# Substitutions at the interface between an antibody Fv and Vibrio ThiS

## The starting design

The starting design was an antibody Fv modelled against the sulfur carrier protein ThiS from Vibrio, gripping it mainly through CDR-H2, CDR-H3 and CDR-L3.

Target sequence: MSDTEIRFNDKPLVLEKPTSVEQLVKEQELPETGFAIALNNKVLPRSKWADKQLEHGDSVNLFRAIAGG

Starting design: VH: QVQLVQSGAEVKKPGSSVKVSCKASGGSLSDYLVGWVRQAPGQGLEWVGSVIMRFAATNYARKFQGRVTITADKSSNIAYMELTSLRFEDTAVYYCARMYVQTDPSEYESGPGGLDVWGQGTTVTVSS VL: QSALTQPPSASGSPGQSVTISCTGTYNDIGKYNYISWYQQHAGKVPKLMIFEVNKRASGVPDRFSGSKSGNTASLTVSGLQAEDEADYYCSSLNFDDLKYVFGGGTKLTVL

The two are predicted to dock like this:
Amino acid sequence: MSDTEIRFNDKPLVLEKPTSVEQLVKEQELPETGFAIALNNKVLPRSKWADKQLEHGDSVNLFRAIAGG
Amino acid sequence: QVQLVQSGAEVKKPGSSVKVSCKASGGSLSDYLVGWVRQAPGQGLEWVGSVIMRFAATNYARKFQGRVTITADKSSNIAYMELTSLRFEDTAVYYCARMYVQTDPSEYESGPGGLDVWGQGTTVTVSS
Amino acid sequence: QSALTQPPSASGSPGQSVTISCTGTYNDIGKYNYISWYQQHAGKVPKLMIFEVNKRASGVPDRFSGSKSGNTASLTVSGLQAEDEADYYCSSLNFDDLKYVFGGGTKLTVL
């Protein structure tokens, strides 16, 4: 109840405070560009990362096109 | 060699729905996005939407939001596109095509960042 | 109306070079390099020619080349041959939101 647990790349991750998708990206030290995020089987546009609060049971998956850029 | 084989032509009435399948043979779609592209008679290519096969993660073009559902059956190597509330202007050839995406962050391999394999197309005709 | 602007037609004589432009916004063309070109002969499925601005797909002759400057991508076909007569479409992928768009297409005629 006090903690939120999500699936991050299919592994459990406990969030000890209210966390947005943008905050998750920063806390996981992910690069600023070159990847996209699916939240609960839907692509979440980067412009919406700051406003999307993670909830218990959310599934977060990363994917990227690696061919440069 | 990978091929994408689509379901056969459909003739539909306005207001009905159509569901087109796209099955890969000769290789897995696990590391791929399957995109759906349509082409009305005499017109250009138009993006409909896509699914990331590994996660069944979808993304739809704004024009089709609310009328399209794209799904993935990763174990069978099949993607589906369903378009509802059909109109005469939905008459088109509907293509599926694949594009490499990296879904395993531990891999550094790359693939072509373009739609490199296309299905044969499925003609959908909306007629009263 | 297409998100990416291409000339509706282009032409050249055998052996000449033709360049087809594809202009969009910064978010569609300038920001990322996921820009592709597709060739479509009449009645056939599209074929990937160029991906990632300037990389040739497998089996595509080296007389096909791609480039980008600012918000305009270009496909150049040199040593023009009769079989190059086809429709050519550019496309772009913005990886911020996976927005994928096509240009309106260019009919290339070999004179």
């Amino acid at each position: 109840m006090s903690d939120t647990e999500i699936r991050f790349n299919d592994k459990p991750l406990v969030l000890e405070k209210p966390t947005s998708v943008e905050q998750l990206v920063k806390e996981q030290e992910l690069p600023e560009t070159g990847f996209a995020i699916a939240l609960n089987n839907k692509v979440l546009p980067r412009s919406k990362w700051a406003d999307k609060q993670l909830e218990h049971g959310d599934s977060v998956n990363l994917f990227r096109a690696i061919a440069g850029g | 060699q990978v091929q994408l084989v689509q379901s056969g032509a459909e003739v539909k009435k306005p207001g009905s729905s159509v569901k087109v399948s796209c099955k890969a043979s000769g290789g897995s779609l696990s590391d791929y996005l399957v995109g759906w592209v349509r082409q009305a008679p005499g017109q250009g290519l138009e993006w409909v939407g896509s699914v990331i096969m590994r996660f069944a993660a979808t993304n739809y073009a704004r024009k089709f939001q609310g009328r399209v559902t794209i799904t993935a059956d990763k174990s069978s190597n099949i993607a589906y596109m369903e378009l509802t509330s059909l109109r005469f202007e939905d008459t088109a050839v509907y293509y599926c095509a694949r594009m490499y995406v990296q879904t395993d962050p531990s891999e550094y391999e790359s693939g072509p960042g373009g739609l490199d394999v296309w299905g044969q197309g499925t003609t959908v005709t909306v007629s009263s | 109306q297409s998100a990416l602007t291409q000339p509706p037609s282009a032409s050249g004589s055998p052996g000449q070079s033709v360049t087809i432009s594809c202009t969009g916004t910064y978010n569609d063309i300038g920001k990322y390099n996921y820009i592709s070109w597709y060739q479509q002969h009449a009645g056939k499925v599209p074929k990937l020619m160029i991906f990632e601005v300037n990389k040739r797909a497998s089996g595509v002759p080296d007389r096909f080349s791609g480039s980008k400057s600012g918000n305009t991508a270009s496909l150049t076909v040199s040593g023009l041959q009769a079989e190059d007569e086809a429709d050519y479409y550019c496309s772009s992928l913005n990886f911020d939101d996976l927005k994928y768009v096509f240009g309106g297409g260019t009919k290339l005629t070999v004179l």

Numbering is sequential along each chain; binder residues are marked VH or VL, and unmarked residues belong to the target. All structures were computed and all effects came from comparing predicted interfaces, with nothing measured.

VH T58 paired its backbone with those of N41 and V43, while VH I52 and VH T103 lay against the strand residue F63. VH Q102 formed a backbone hydrogen bond with R64, near the target's C-terminal tail. VL F95 covered G34 to A36 and F63 to A65, VL Y34 hydrogen-bonded to the A65 backbone, and VL D96 made a salt bridge with the helical residue R46. Each variant was compared with the baseline, the best design up to that point.

## CDR-L3 and the CDR-H2 edge

With Y to P at VH position 108, F to Y at VL position 95 and L to D at VL position 98, the target was predicted to find the Fv a far looser partner. No reliable pose emerged. VH Y108 had lacked steady contacts, but VL F95 and VL L98 had covered largely nonpolar surface, the latter at V43, where a hydroxyl or a charge may have been costly to bury.

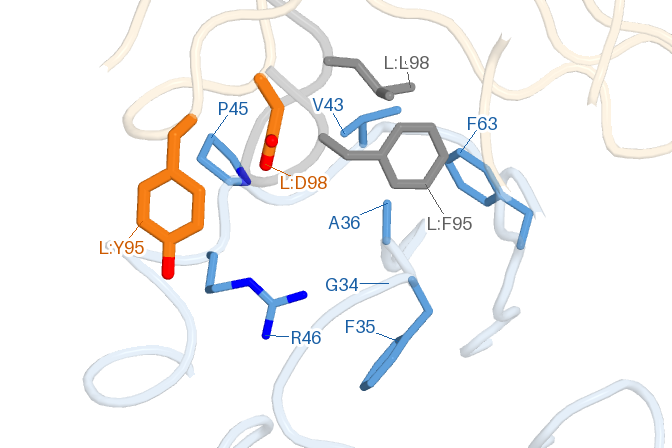
VL F to Y at position 95 and L to D at position 98, laid onto the baseline pose near F35, V43 and F63, with old side chains gray, new ones orange and target residues blue. The close-ups each come from a single predicted structure, whose polar contacts are dashed; the text follows the consensus of the predictions, so the two can differ.

The variant with T to L at VH position 58 and E to M at VL position 52 showed essentially unchanged predicted binding. VH L58 kept the bonds to N41 and V43, consistent with their needing only the backbone, and VL position 52 still grazed A67. VH Y108 gained contact with R64, while VH A57 lost contact with N41.

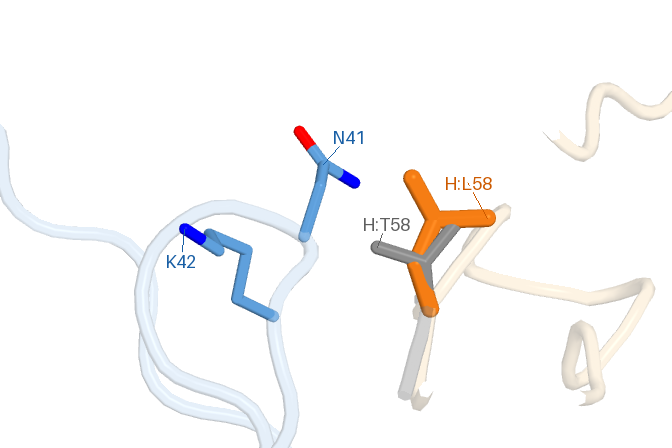
VH T to L at position 58, beside N41 and K42.

Y to L at VL position 34, with D to I at VL position 96, amounted to a predicted downgrade. The complex could not be placed with confidence. The aliphatic replacements could supply neither the hydrogen bond to A65 nor the salt bridge to R46, and either loss might have mattered.

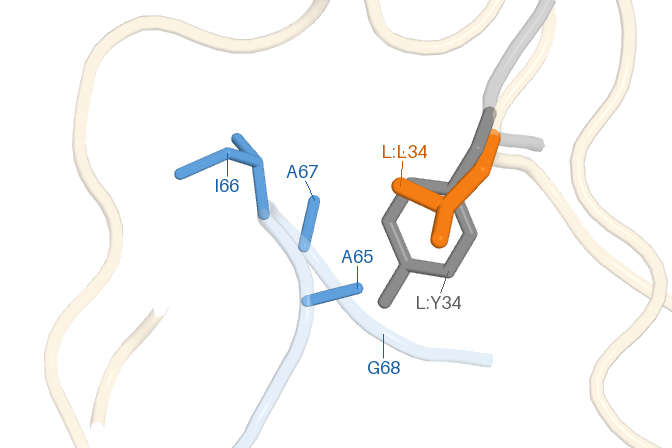
VL Y to L at position 34, near A65, I66 and A67.

Engineering in G to S at VH position 113 and F to L at VL position 95 gave the target a far tighter predicted partner. VH S113 brushed I66 and A67, where glycine had made no steady contact. VL L95 retained G34 to A36 but gave up F63 to A65. These contacts did not explain so large a gain, although serine may have restrained CDR-H3. This variant became the baseline.

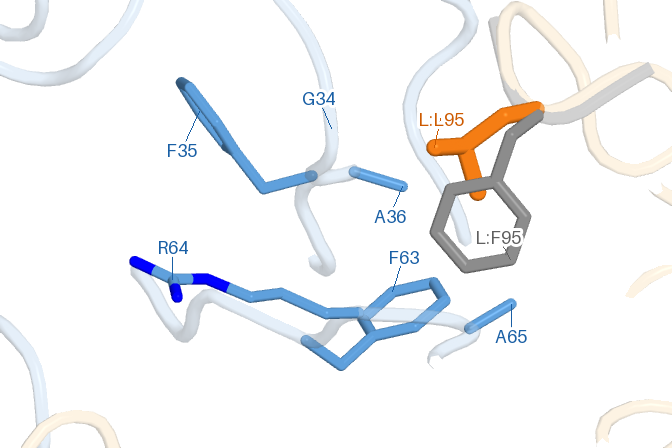
VL F to L at position 95, between G34 to A36 and F63 to A65.

The variant with A to L at VH position 57, P to F at VH position 105 and D to G at VL position 97 showed far poorer predicted binding, and its pose was uncertain. VH A57 had sat close to A38, N41 and K42, possibly leaving little room for leucine. VH P105 had only skimmed N9, and glycine removed the VL side chain resting on P45.

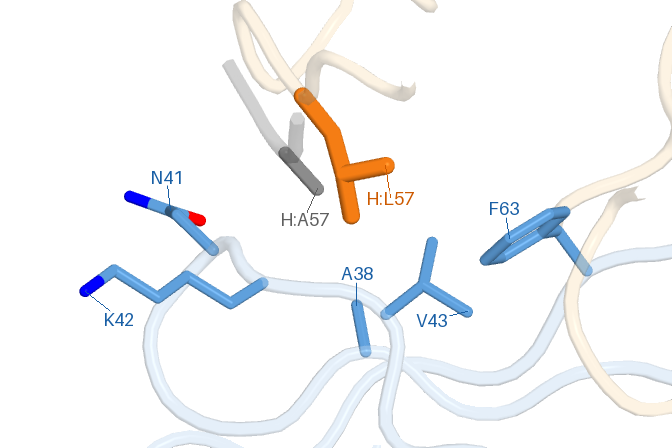
VH A to L at position 57, near A38, N41 and K42.

In VL, Y to V at position 34, L to V at position 95 and D to R at position 96 together were a large predicted downgrade. No dependable pose was found. The valines shortened the side chains facing A65 and G34 to A36, while arginine put a like charge opposite R46, a plausible source of repulsion.

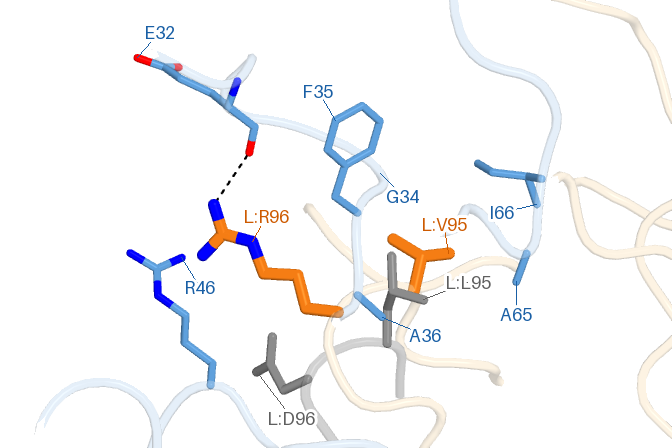
VL L to V at position 95 and D to R at position 96, near F35, A36 and R46.

## The heavy-chain loops and their light-chain neighbours

When VH received Y to K at position 100, V to T at position 101 and T to I at position 103, the target was predicted to find it a much looser partner. Light contacts with I66, L62 and F63 disappeared, while VH T101 still grazed R64. VH F55 left F63 and VL Y34 lost its bond to A65. New contacts from VL L95 to A65 and VL L98 to A36 apparently did not compensate.

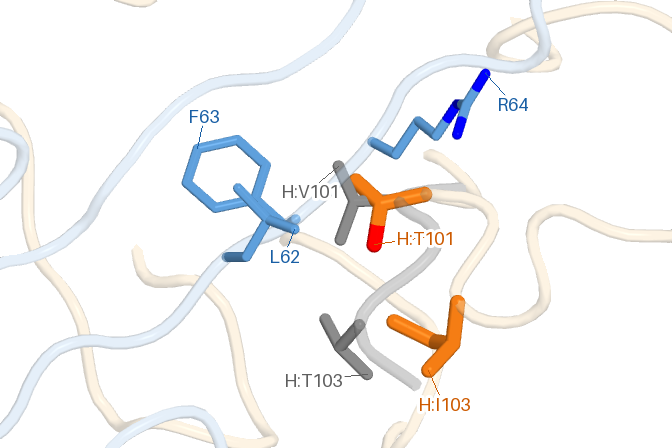
VH V to T at position 101 and T to I at position 103, near L62, F63 and R64.

The VL variant with K to Q at position 55 and D to N at position 97 showed about the same predicted binding. VL Q55 lost the lysine's contact with A67, whereas VL N97 still rested on P45. Neither charge therefore appeared essential.

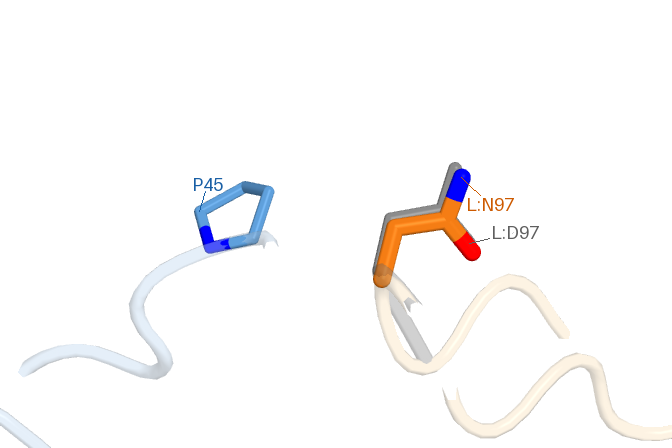
VL D to N at position 97, against P45.

I to P at VH position 52, with S to V at VH position 110, was a large downgrade in the prediction, which left the pose unresolved. VH I52 had covered F63, and VH S110 had lightly touched I66 to G69. Proline may have reduced that cover or distorted CDR-H2, although the valine's share was unknown.

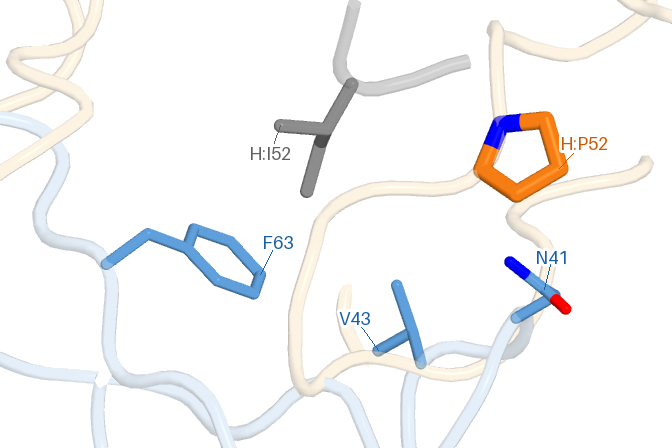
VH I to P at position 52, laid onto the baseline pose near N41, V43 and F63.

With VL carrying K to D at position 55, L to F at position 95 and D to Y at position 97, the target met a far looser predicted partner. VL F95 regained F63 to A65 while leaving G34, VL Y97 stayed on P45, and VL D55 only brushed A67. VH F55 lost its backbone bond to N41, suggesting that the disturbance reached CDR-H2.

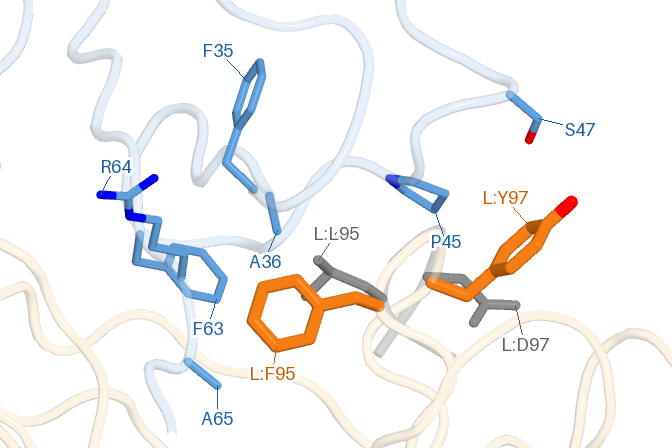
VL L to F at position 95 and D to Y at position 97, near F35, P45 and F63.

The variant with A to Q at VH position 57, V to Y at VH position 101 and K to M at VL position 55 showed far poorer predicted binding, without a trustworthy pose. The original residues had lain near A38, N41 and K42, near R64, and against A67, respectively. Crowding by either enlarged VH side chain was one possible cause.

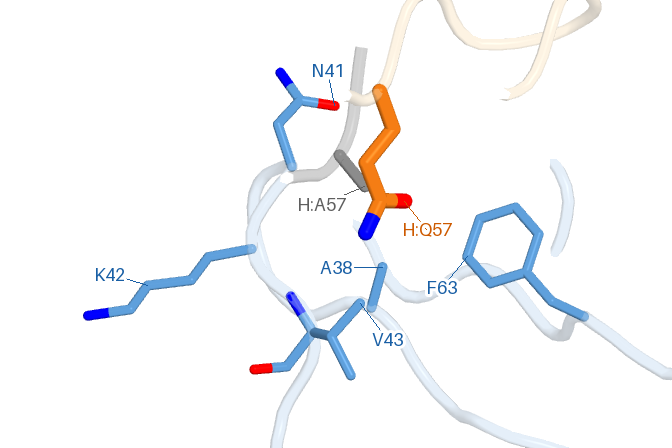
VH A to Q at position 57, near A38, N41 and K42.

T to V at VH position 58, V to A at VH position 101 and L to Y at VL position 93 made a large predicted downgrade and gave no settled pose. Valine could in principle have kept the backbone bonds to N41 and V43, as leucine had. Suspicion thus fell more on the reduced bulk near R64 or the added bulk near A65.

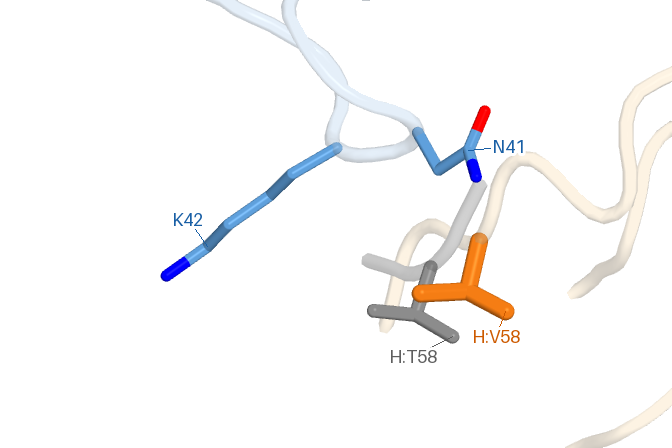
VH T to V at position 58, beside N41 and K42.

## Along the target's C-terminal tail

Given Y to I at VH position 100, E to Y at VL position 52 and D to E at VL position 96, the Fv became a far looser predicted partner. Yet VH I100 and VH E109 settled against I66, and VL Y52 extended from A67 to G68. VL E96 kept the salt bridge and reached T33 and G34, but lost the backbone pairing with R46, while VH F55 left F63. Those losses may have outweighed the added contacts.

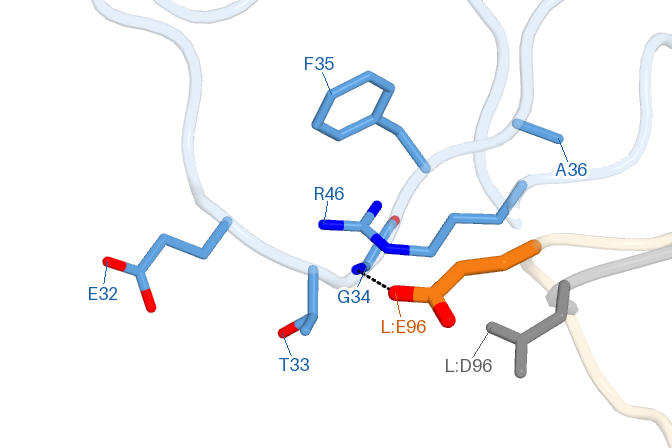
VL D to E at position 96, near T33, G34 and R46.

The VH variant with A to R at position 56, Y to G at position 100 and E to K at position 109 showed better predicted binding and became the baseline. VH R56, like the alanine, merely grazed N41. VH G100 formed a backbone bond with I66, perhaps because removing the ring allowed a closer approach, and VH K109 gained contact with the same residue. VL F51 reached G68, although VH Q102 left I66 and VL Y34 lost its bond to A65.

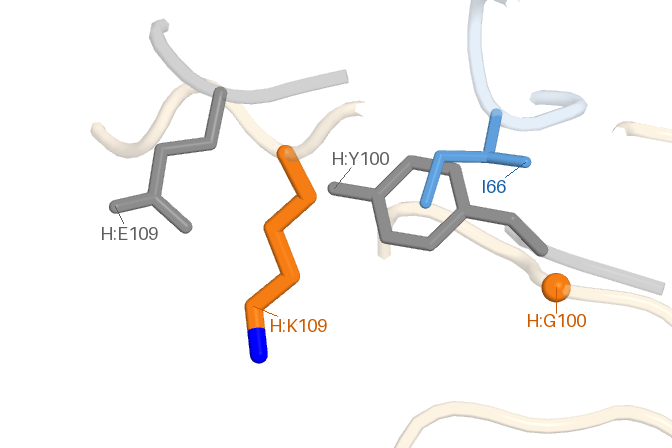
VH Y to G at position 100 and E to K at position 109, around I66.

V to L at VH position 101, P to V at VH position 112 and L to F at VL position 95 were together a predicted upgrade, and were carried forward. VH L101 lay against F63, whereas valine had skimmed R64 and I66, and VH V112 newly brushed I66. VL F95 exchanged G34 for F63 to A65, and VH F55 gained A38. Fuller nonpolar cover of F63 may have offset the loss of the VH G100 bond to I66 and the VL F51 contact with G68. Since restoring VL F95 had also accompanied a large loss, it could not be credited alone.

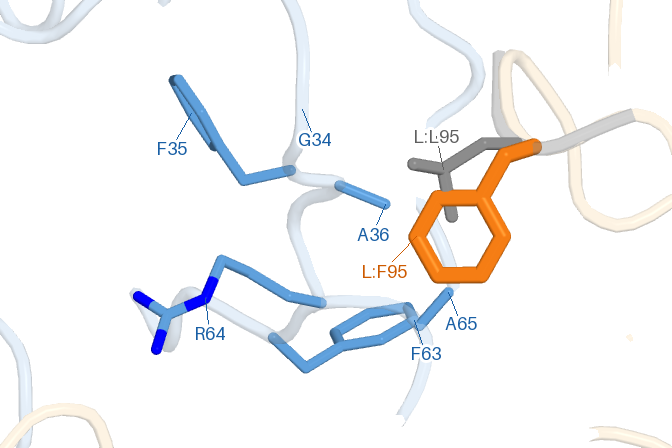
VL L to F at position 95, near F35, A36 and F63 to A65.

With VH bearing I to V at position 52, P to F at position 105 and V to I at position 112, the target was predicted to find an essentially unchanged partner. VH V52 kept F63, and VH I112 still grazed I66. VH F105 spread over F35 and L62 to R64, where proline had only skimmed N9 and L62, and VH G100 recovered its bond to I66. The extra contacts brought no clear benefit, and the baseline stood.

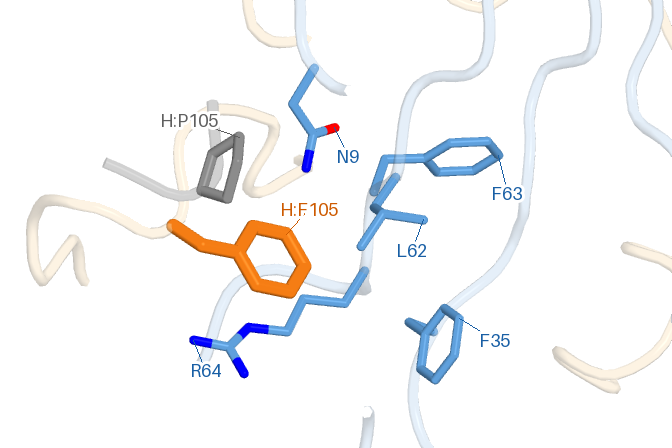
VH P to F at position 105, near F35, L62, F63 and R64.

## The interface as a whole

The best design overall had a confidently modelled interface and far better predicted binding than the start. It carried VH R56, G100, L101, K109, V112 and S113, while VL had returned to its starting sequence.

Final design: VH: QVQLVQSGAEVKKPGSSVKVSCKASGGSLSDYLVGWVRQAPGQGLEWVGSVIMRFRATNYARKFQGRVTITADKSSNIAYMELTSLRFEDTAVYYCARMGLQTDPSEYKSGVSGLDVWGQGTTVTVSS VL: QSALTQPPSASGSPGQSVTISCTGTYNDIGKYNYISWYQQHAGKVPKLMIFEVNKRASGVPDRFSGSKSGNTASLTVSGLQAEDEADYYCSSLNFDDLKYVFGGGTKLTVL

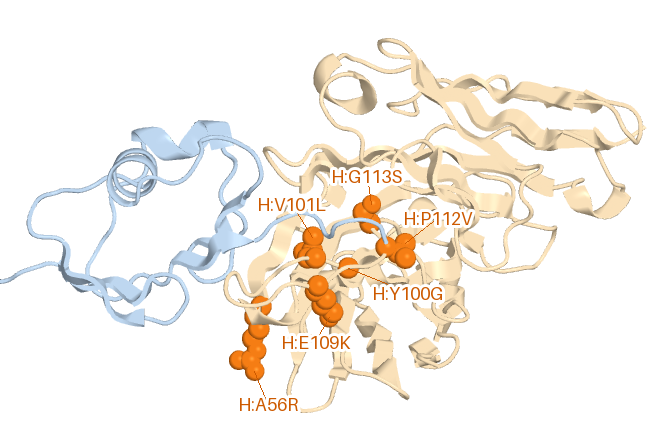
The final complex, with the target pale blue, the binder pale orange and side chains differing from the start as orange spheres.

The predictions favored nonpolar cover around F63, supplied by VH I52, F55 and L101 and VL F95 and L98, with leucine also workable at VL position 95. They favored backbone pairing along exposed loops: VH T58 with N41 and V43, VH Q102 with R64, and VH G111 with A67. At the tail, the preferred combination included glycine at VH position 100, serine at VH position 113, VH K109 against I66 and VL Y34 against A65. Opposite R46 they favored aspartate at VL position 96, which made both a salt bridge and a backbone bond.

Substitutions to avoid, though only ever tested in combination, included larger side chains at VH position 57, proline at VH position 52, a charge at VL position 98, and replacement of VL Y34 or VL D96. Added contacts alone did not ensure better predicted binding.